User: The target is an archaeal acylphosphatase: MNEEKRVEIKVFGLVQGVFFRASTRDVGRKLGLKGTVRNMNDGSVEIIAEGTEEKLSKLIKFAKQGPPSAEVYDVQVTWIQAKGDMTYFGISF

The starting minibinder is: MSLLDIVEKQLEALEKMDEDKVYEEDVEEMKEALEYLIELAKKEDKPYIQRFIDINARRGIEEIEEAAKRGHEAALSVAKKYMKLFVEELEKQ

This is the structural model for those sequences.
Amino acid sequence: MNEEKRVEIKVFGLVQGVFFRASTRDVGRKLGLKGTVRNMNDGSVEIIAEGTEEKLSKLIKFAKQGPPSAEVYDVQVTWIQAKGDMTYFGISF
Amino acid sequence: MSLLDIVEKQLEALEKMDEDKVYEEDVEEMKEALEYLIELAKKEDKPYIQRFIDINARRGIEEIEEAAKRGHEAALSVAKKYMKLFVEELEKQ
């Protein structure tokens, strides 16, 4: 319980249509994180993930860089206690 | 970032895809990329550009859906075709 954290990440920039979500899913799965990633109507990408602080910090590092074709302008991160309701890391539409 | 810059990045992302590893989630991303361009085009000051993107992106979405029935790599080929069309037209402006 205390080792598990939750992050809600908002990524702003050229982040839609460049396979940001697919890349995030792959990183999340490789890290053993549970979570979801989706495109938002305002042009941002939202990532919600649960896991250890160490693994979530690696996901945040990825989100700040993005895949090669993306251009990330800003990343907003909110840390909260894990709720235990996340599933195998997937893309939400 | 200009509309042309965005389309060029989206085309670059499509060109980097492995044709043998195009999944249903990737096809959805291709359609969503075109939907995003429709929304971005609404903010253009030039009515011709707005109409050109809207008409061709909607046509592209339909053609991607049809091509996907034959194979996800066929959908990729269609997506590249439309992004190249947009690059060519936007470069003239």
């Amino acid at each position: 319980m205390n080792e598990e954290k939750r992050v809600e990440i908002k990524v702003f920039g050229l982040v839609q249509g460049v396979f940001f979500r697919a890349s995030t899913r792959d990183v999340g799965r490789k890290l053993g994180l549970k979570g979801t990633v989706r495109n938002m109507n305002d042009g941002s990408v939202e990532i919600i993930a649960e896991g250890t602080e160490e693994k979530l910090s690696k996901l945040i590092k990825f989100a700040k860089q993005g895949p090669p074709s993306a251009e990330v302008y800003d990343v907003q991160v909110t840390w909260i206690q894990a709720k235990g309701d996340m599933t195998y890391f997937g893309i939400s539409f | 970032m200009s509309l042309l810059d965005i389309v060029e990045k989206q085309l670059e992302a499509l060109e980097k895809m492995d044709e043998d590893k195009v999944y249903e989630e990737d096809v959805e991303e291709m359609k969503e990329a075109l939907e995003y361009l429709i929304e971005l085009a609404k903010k253009e000051d030039k009515p011709y550009i707005q109409r050109f993107i809207d008409i061709n992106a909607r046509r592209g979405i339909e053609e991607i859906e049809e091509a996907a029935k034959r194979g996800h790599e066929a959908a990729l080929s269609v997506a590249k075709k439309y992004m190249k069309l947009f690059v060519e037209e936007l470069e003239k402006q």

Model: All structures and outcomes here come from computed predictions of the interface, not from measurements.

User: Binder Glu12, in helix 1, only grazes target Ser69. Is E12H expected to be affinity-enhancing or affinity-reducing?

Model: Expected to be neither, so the starting design remains the incumbent. His12 makes no lasting contact, which suggests this position contributes little.

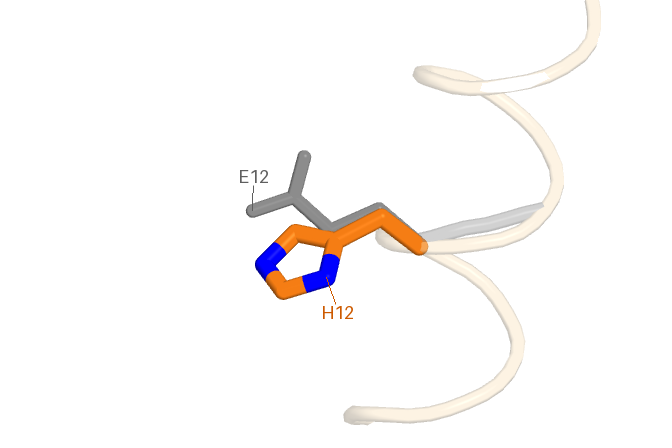
E12H, with the old binder overlaid on the new pose: the old side chain is gray, the new one orange, and target residues, otherwise blue, are too distant to appear. The close-ups each come from a single predicted structure, whose polar contacts are dashed; the text follows the consensus of the predictions, so the two can differ.

User: Binder Ile6, in helix 1, brushes target Leu14. Would I6W help or hurt the interaction?

Model: Hurt, by prediction, and the incumbent stays. The design has no reliable pose; perhaps the large indole does not fit here.

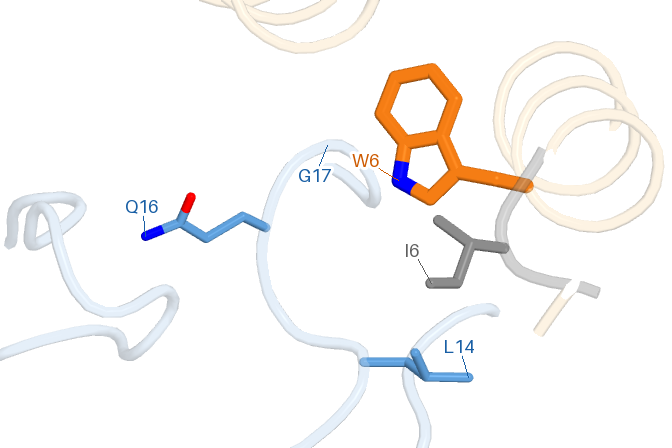
I6W beside target Leu14, Gln16 and Gly17.

User: Binder Ala13, in helix 1, rests against target Val18 and Phe19. Relative to the incumbent, would A13Q be expected to raise or lower binding?

Model: Raise it, by a large predicted margin, making this design the incumbent. Gln13 lies against target Phe19 and Pro68 and hydrogen-bonds to Ser69, so its longer, polar side chain probably bridges two target loops. Elsewhere, binder Met1 gains packing with target Ser69, and binder Glu29 with target Arg21, while binder Glu32 and Tyr36 lose contact with target Phe93 and Gln16, respectively.

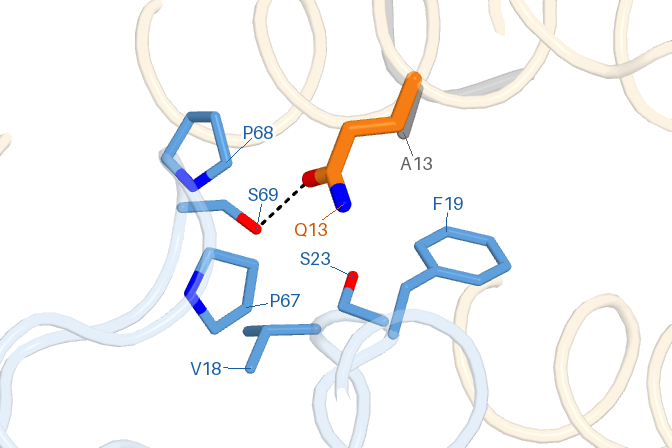
A13Q, with the old binder overlaid on the new pose, near target Val18, Phe19, Pro68 and Ser69.

User: Binder Gln10, in helix 1, hydrogen-bonds to the backbone of target Gly17 and touches Phe19. Is Q10R expected to enhance or reduce affinity?

Model: Expected to reduce it sharply, so Gln10 stays. No dependable pose emerges. The neutral amide may suit this loop's backbone in a way that long, charged arginine cannot.

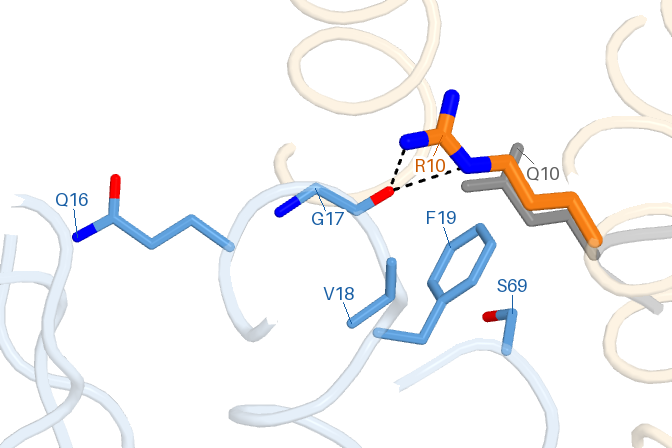
Q10R with target Gly17, Val18, Phe19 and Ser69.

User: Binder Glu25, in helix 2, forms a salt bridge with target Arg25 and lies against Ile91 and Phe93. Would E25K help or hurt?

Model: Hurt badly, the predictions say, and the change is dropped. The binder cannot be placed with confidence, plausibly because lysine turns attraction to target Arg25 into repulsion.

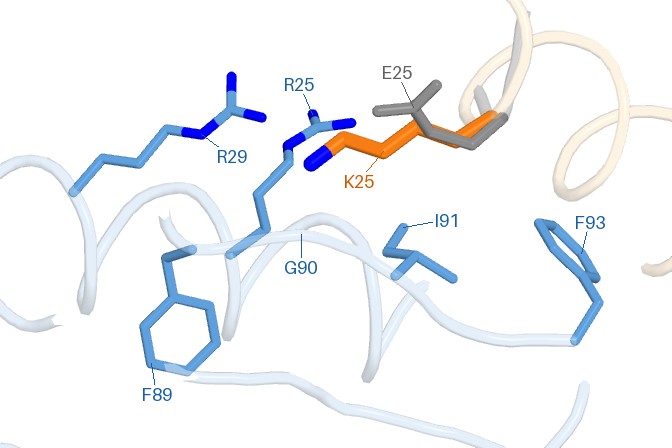
E25K, overlaid on the incumbent's pose, near target Arg25, Arg29, Ile91 and Phe93.

User: Would E25L, replacing that same salt-bridging glutamate, be expected to raise or lower binding?

Model: Lower it, most likely, so Glu25 is kept. Leu25 leans on target Arg21, and binder Met1 loses its packing with target Glu71. Nonpolar contact apparently cannot replace the charge pair.

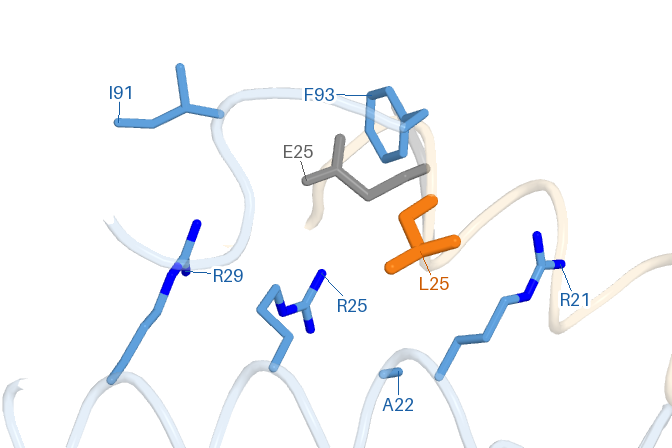
E25L among target Arg21, Arg25, Ile91 and Phe93.

User: Binder Tyr23, in a loop, sits against target Arg25. Is Y23R expected to be affinity-enhancing or affinity-reducing?

Model: Expected to be strongly reducing; the incumbent stands. Although binder Met17 gains contact with target Phe19, the new arginine lands close to target Arg29. This positive patch probably repels it.

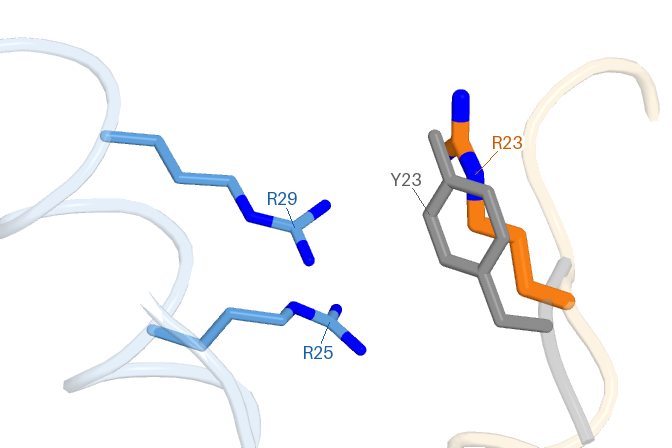
Y23R beside target Arg25 and Arg29.

User: Binder Ala33, in helix 2, contacts target Phe19. Would A33E help or hurt the interaction?

Model: Hurt greatly, as modelled, so Ala33 remains. There is no trustworthy pose to inspect, but a larger, charged side chain would likely crowd the aromatic ring and be costly to bury.

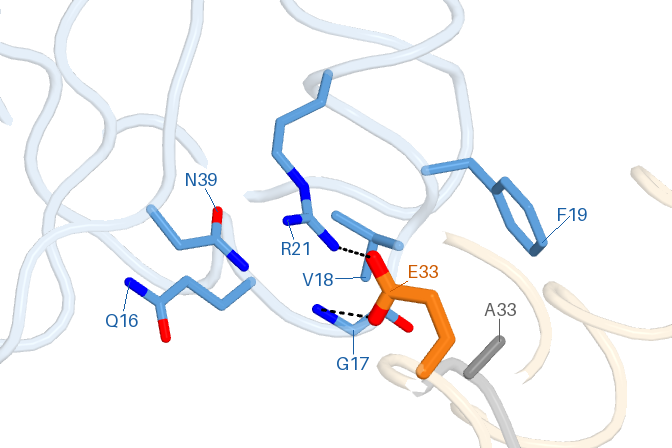
A33E with target Gly17, Phe19, Arg21 and Asn39.

User: Binder Tyr36, in helix 2, covers target Gly17 and Val18. Would Y36P be expected to raise or lower binding?

Model: Lower it, by a wide predicted margin, and the change is set aside. Pro36 has no stable target contact, though binder Gln13 gains a hydrogen bond to the backbone of target Ser69. Besides giving up packing, proline lacks a backbone NH and may distort the helix.

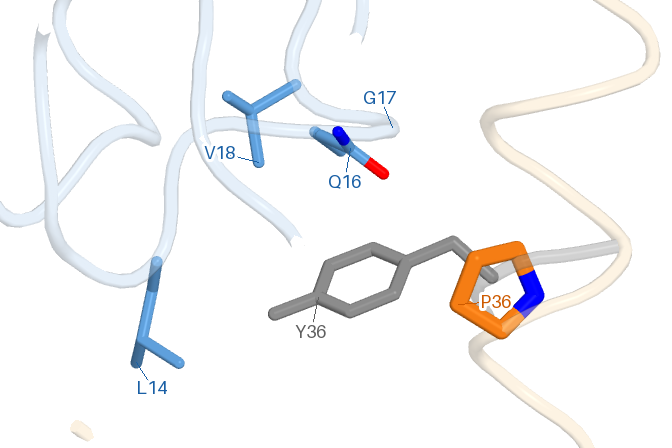
Y36P near target Leu14, Gln16, Gly17 and Val18.

User: Binder Glu29, in helix 2, touches target Phe19 and Arg21, forms a salt bridge with Arg21, and hydrogen-bonds to the backbone of Arg21 and Ala22. Is E29Y expected to enhance or reduce affinity?

Model: Expected to reduce it severely, so Glu29 stays. The pose becomes uncertain. The carboxylate probably caps the start of a target helix while pairing with the arginine, a combination tyrosine cannot reproduce.

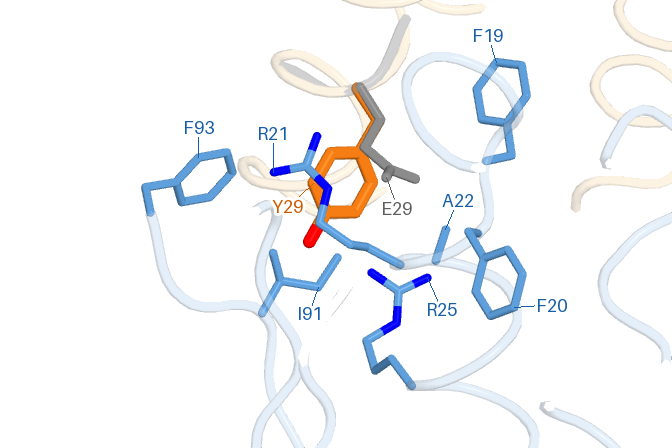
E29Y, overlaid on the incumbent's pose, near target Phe19, Arg21 and Ala22.

User: Back at binder Tyr36, over target Gly17 and Val18, would Y36L help or hurt?

Model: Help greatly, by prediction. This design becomes the incumbent, carrying both A13Q and Y36L. Leu36 nestles against target Leu14 and Gly17, binder Gln13 adds a hydrogen bond to the backbone of target Ser69, and binder Met17 meets target Phe19. Leucine favors helices and seems to fit this nonpolar spot better than the aromatic ring does.

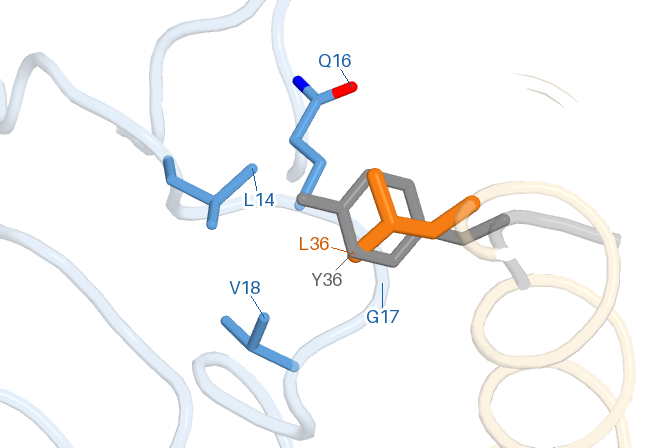
Y36L near target Leu14, Gln16, Gly17 and Val18.

User: Binder Met17, in a loop, now touches target Phe19. Relative to the incumbent, would M17I be expected to raise or lower binding?

Model: Neither; predicted binding is about the same, and Met17 is retained. Ile17 has no persistent target contact, so methionine's contact with the ring looks dispensable.

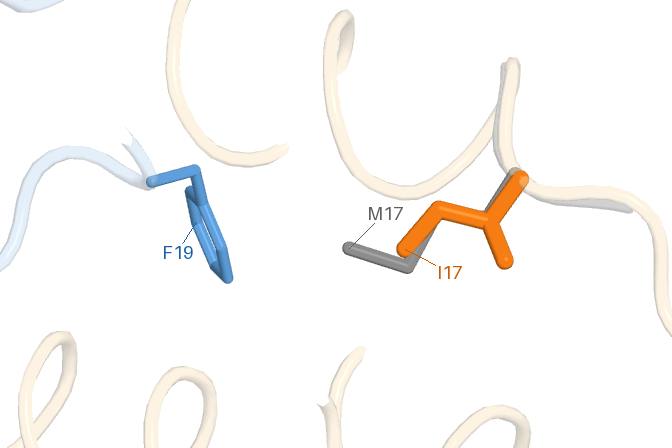
M17I beside target Phe19.

User: Binder Gln13 lies against target Phe19 and Pro68, hydrogen-bonding to the Ser69 side chain and the backbone of Val18 and Ser69. Is Q13A expected to be affinity-enhancing or affinity-reducing?

Model: Expected to be reducing, so Gln13 stays. Ala13 keeps only the contact with target Phe19. A methyl group cannot hydrogen-bond, which supports the idea that glutamine's reach and amide matter here.

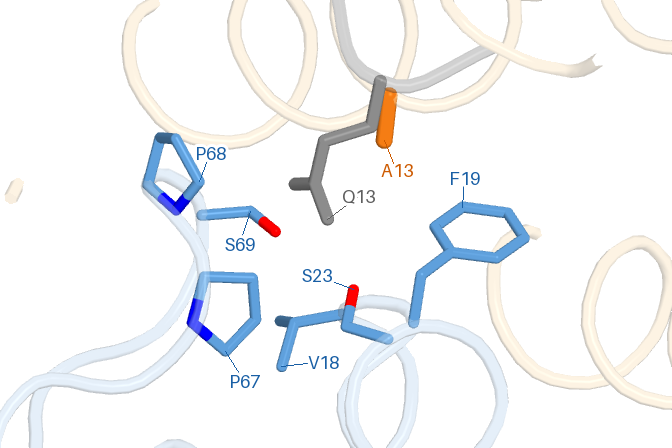
Q13A with target Val18, Phe19, Pro68 and Ser69.

User: Binder Glu32, in helix 2, forms a salt bridge with target Arg21 and hydrogen-bonds to Asn39. Would E32Q help or hurt?

Model: Neither, really, in the predictions, and the incumbent is unchanged. Gln32 hydrogen-bonds to the same partners, while binder Glu29 loses its bond to the backbone of target Arg21. Hydrogen bonding appears sufficient at position 32, even without the charge.

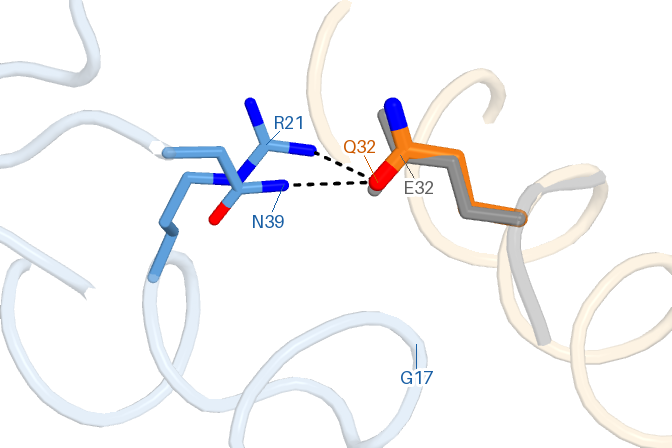
E32Q near target Gly17, Arg21 and Asn39.

User: Binder Gln10 still bonds to the backbone of target Gly17 and touches Phe19. Would Q10F be expected to raise or lower binding?

Model: Lower it, as modelled, so Gln10 remains. Phe10 contacts target Val18, Phe19 and Ser69, and binder Glu29 gains packing with target Ala22, but the Gly17 bond disappears. Binder Gln13 also loses its bond to target Val18, and binder Met1 its contact with target Ser69 and backbone bond to Glu71. The added packing seems a poor trade for those hydrogen bonds.

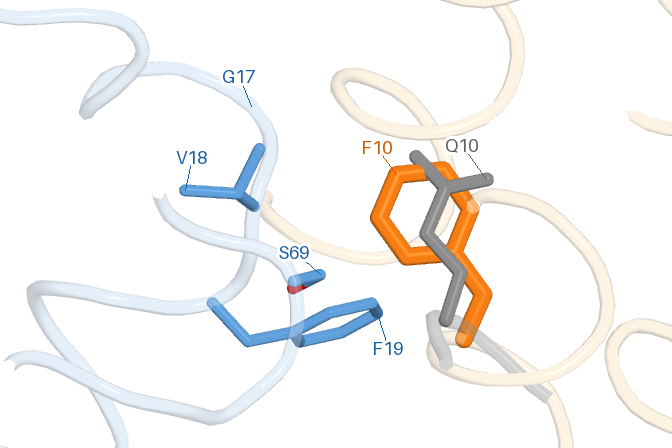
Q10F among target Gly17, Val18, Phe19 and Ser69.

User: The binder's own Leu14, in helix 1, presses against target Phe19. Is L14F expected to enhance or reduce affinity?

Model: Expected to reduce it greatly, and the change is dropped. Phe14 still reaches target Phe19, but binder Gln10 and Gln13 no longer do. Binder Glu29 gains packing with target Ala22 and loses its bond to the Arg21 backbone. The bulkier ring probably disturbs the close fit of its neighbors.

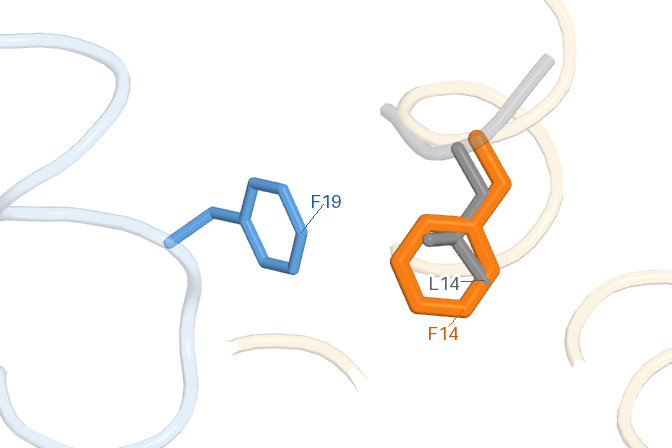
Binder L14F beside target Phe19.

User: Binder Leu36 rests on target Leu14 and Gly17. Would L36V help or hurt?

Model: Hurt, according to the predictions, so Leu36 stays. Val36 keeps only the Gly17 contact. It is presumably too short to reach target Leu14, and its branching near the backbone is less suited to a helix.

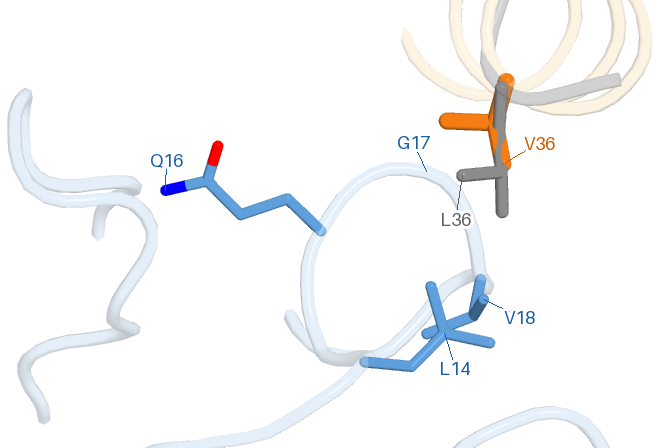
L36V near target Leu14, Gln16, Gly17 and Val18.

User: Binder Ile6 makes only glancing contact with target Leu14 and Ser69. Would I6A be expected to raise or lower binding?

Model: Lower it, with a large predicted drop, so Ile6 is kept. Ala6 makes no lasting target contact, but losing such light contacts does not explain the size of the effect. Isoleucine may support the binder's own fold.

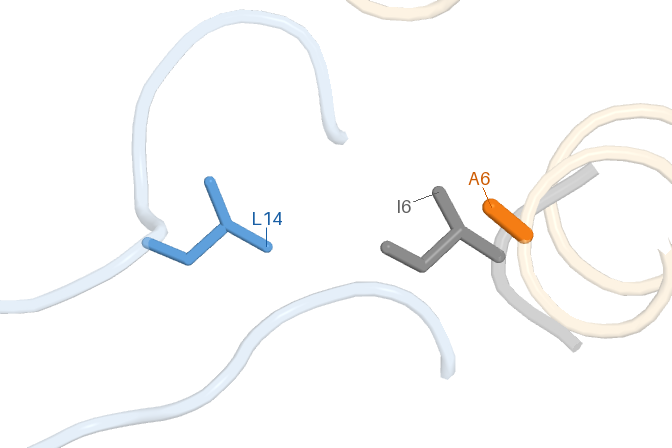
I6A beside target Leu14.

User: Binder Glu29 still touches target Phe19, pairs with Arg21 and bonds to the backbone of Arg21 and Ala22. Is E29R expected to be affinity-enhancing or affinity-reducing?

Model: Expected to be strongly reducing, and the incumbent holds. No convincing pose is found. Like tyrosine, arginine cannot mimic the carboxylate's hydrogen bonds, and it probably also repels target Arg21.

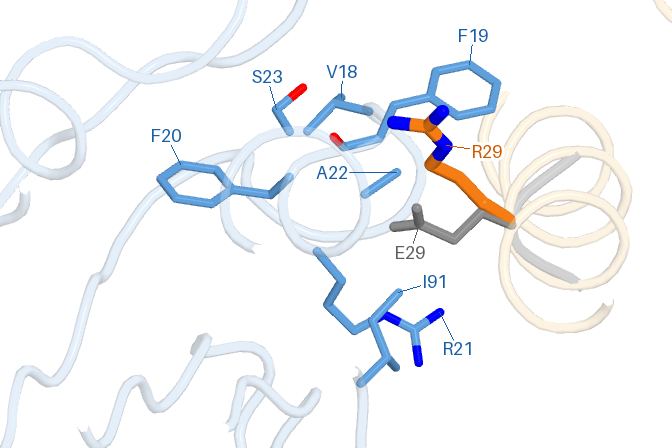
E29R, overlaid on the incumbent's pose, near target Phe19, Arg21 and Ala22.

User: Which design ranks best overall?

Model: The one carrying A13Q and Y36L, which has a confidently modelled interface and is predicted to bind far better than the start: MSLLDIVEKQLEQLEKMDEDKVYEEDVEEMKEALELLIELAKKEDKPYIQRFIDINARRGIEEIEEAAKRGHEAALSVAKKYMKLFVEELEKQ

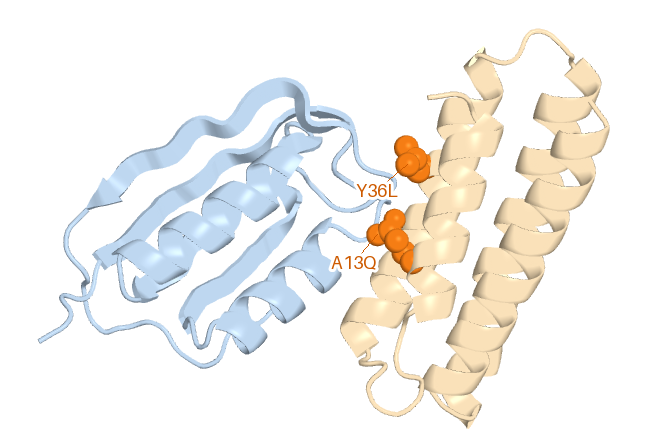
The whole final complex, with the target pale blue, the binder pale orange and the side chains that differ from the start as orange spheres.

User: What does this target want from a binder?

Model: The predictions favor a snug nonpolar seat for target Phe19, formed by binder Leu14, Met30 and small Ala33, although Met30 is never varied. Beside it, they favor glutamines at binder positions 10 and 13 to hydrogen-bond with the target's loops, and leucine at 36 to reach target Leu14. Glutamates at binder positions 25 and 29 complement target Arg25 and Arg21, with Glu29 also holding the target's backbone. Isoleucine is preferred at binder position 6 despite its light contact, whereas 12, 17 and 32 tolerate the changes tried.

On the binder, the predictions argue against positive charge at 23, 25 or 29, and against trading the polar contacts at 10, 13, 25 or 29 for nonpolar packing. They also disfavor arginine at 10, a bulkier ring at 14, glutamate at 33, a much larger or smaller side chain at 6, and proline, tyrosine or valine in place of leucine at 36.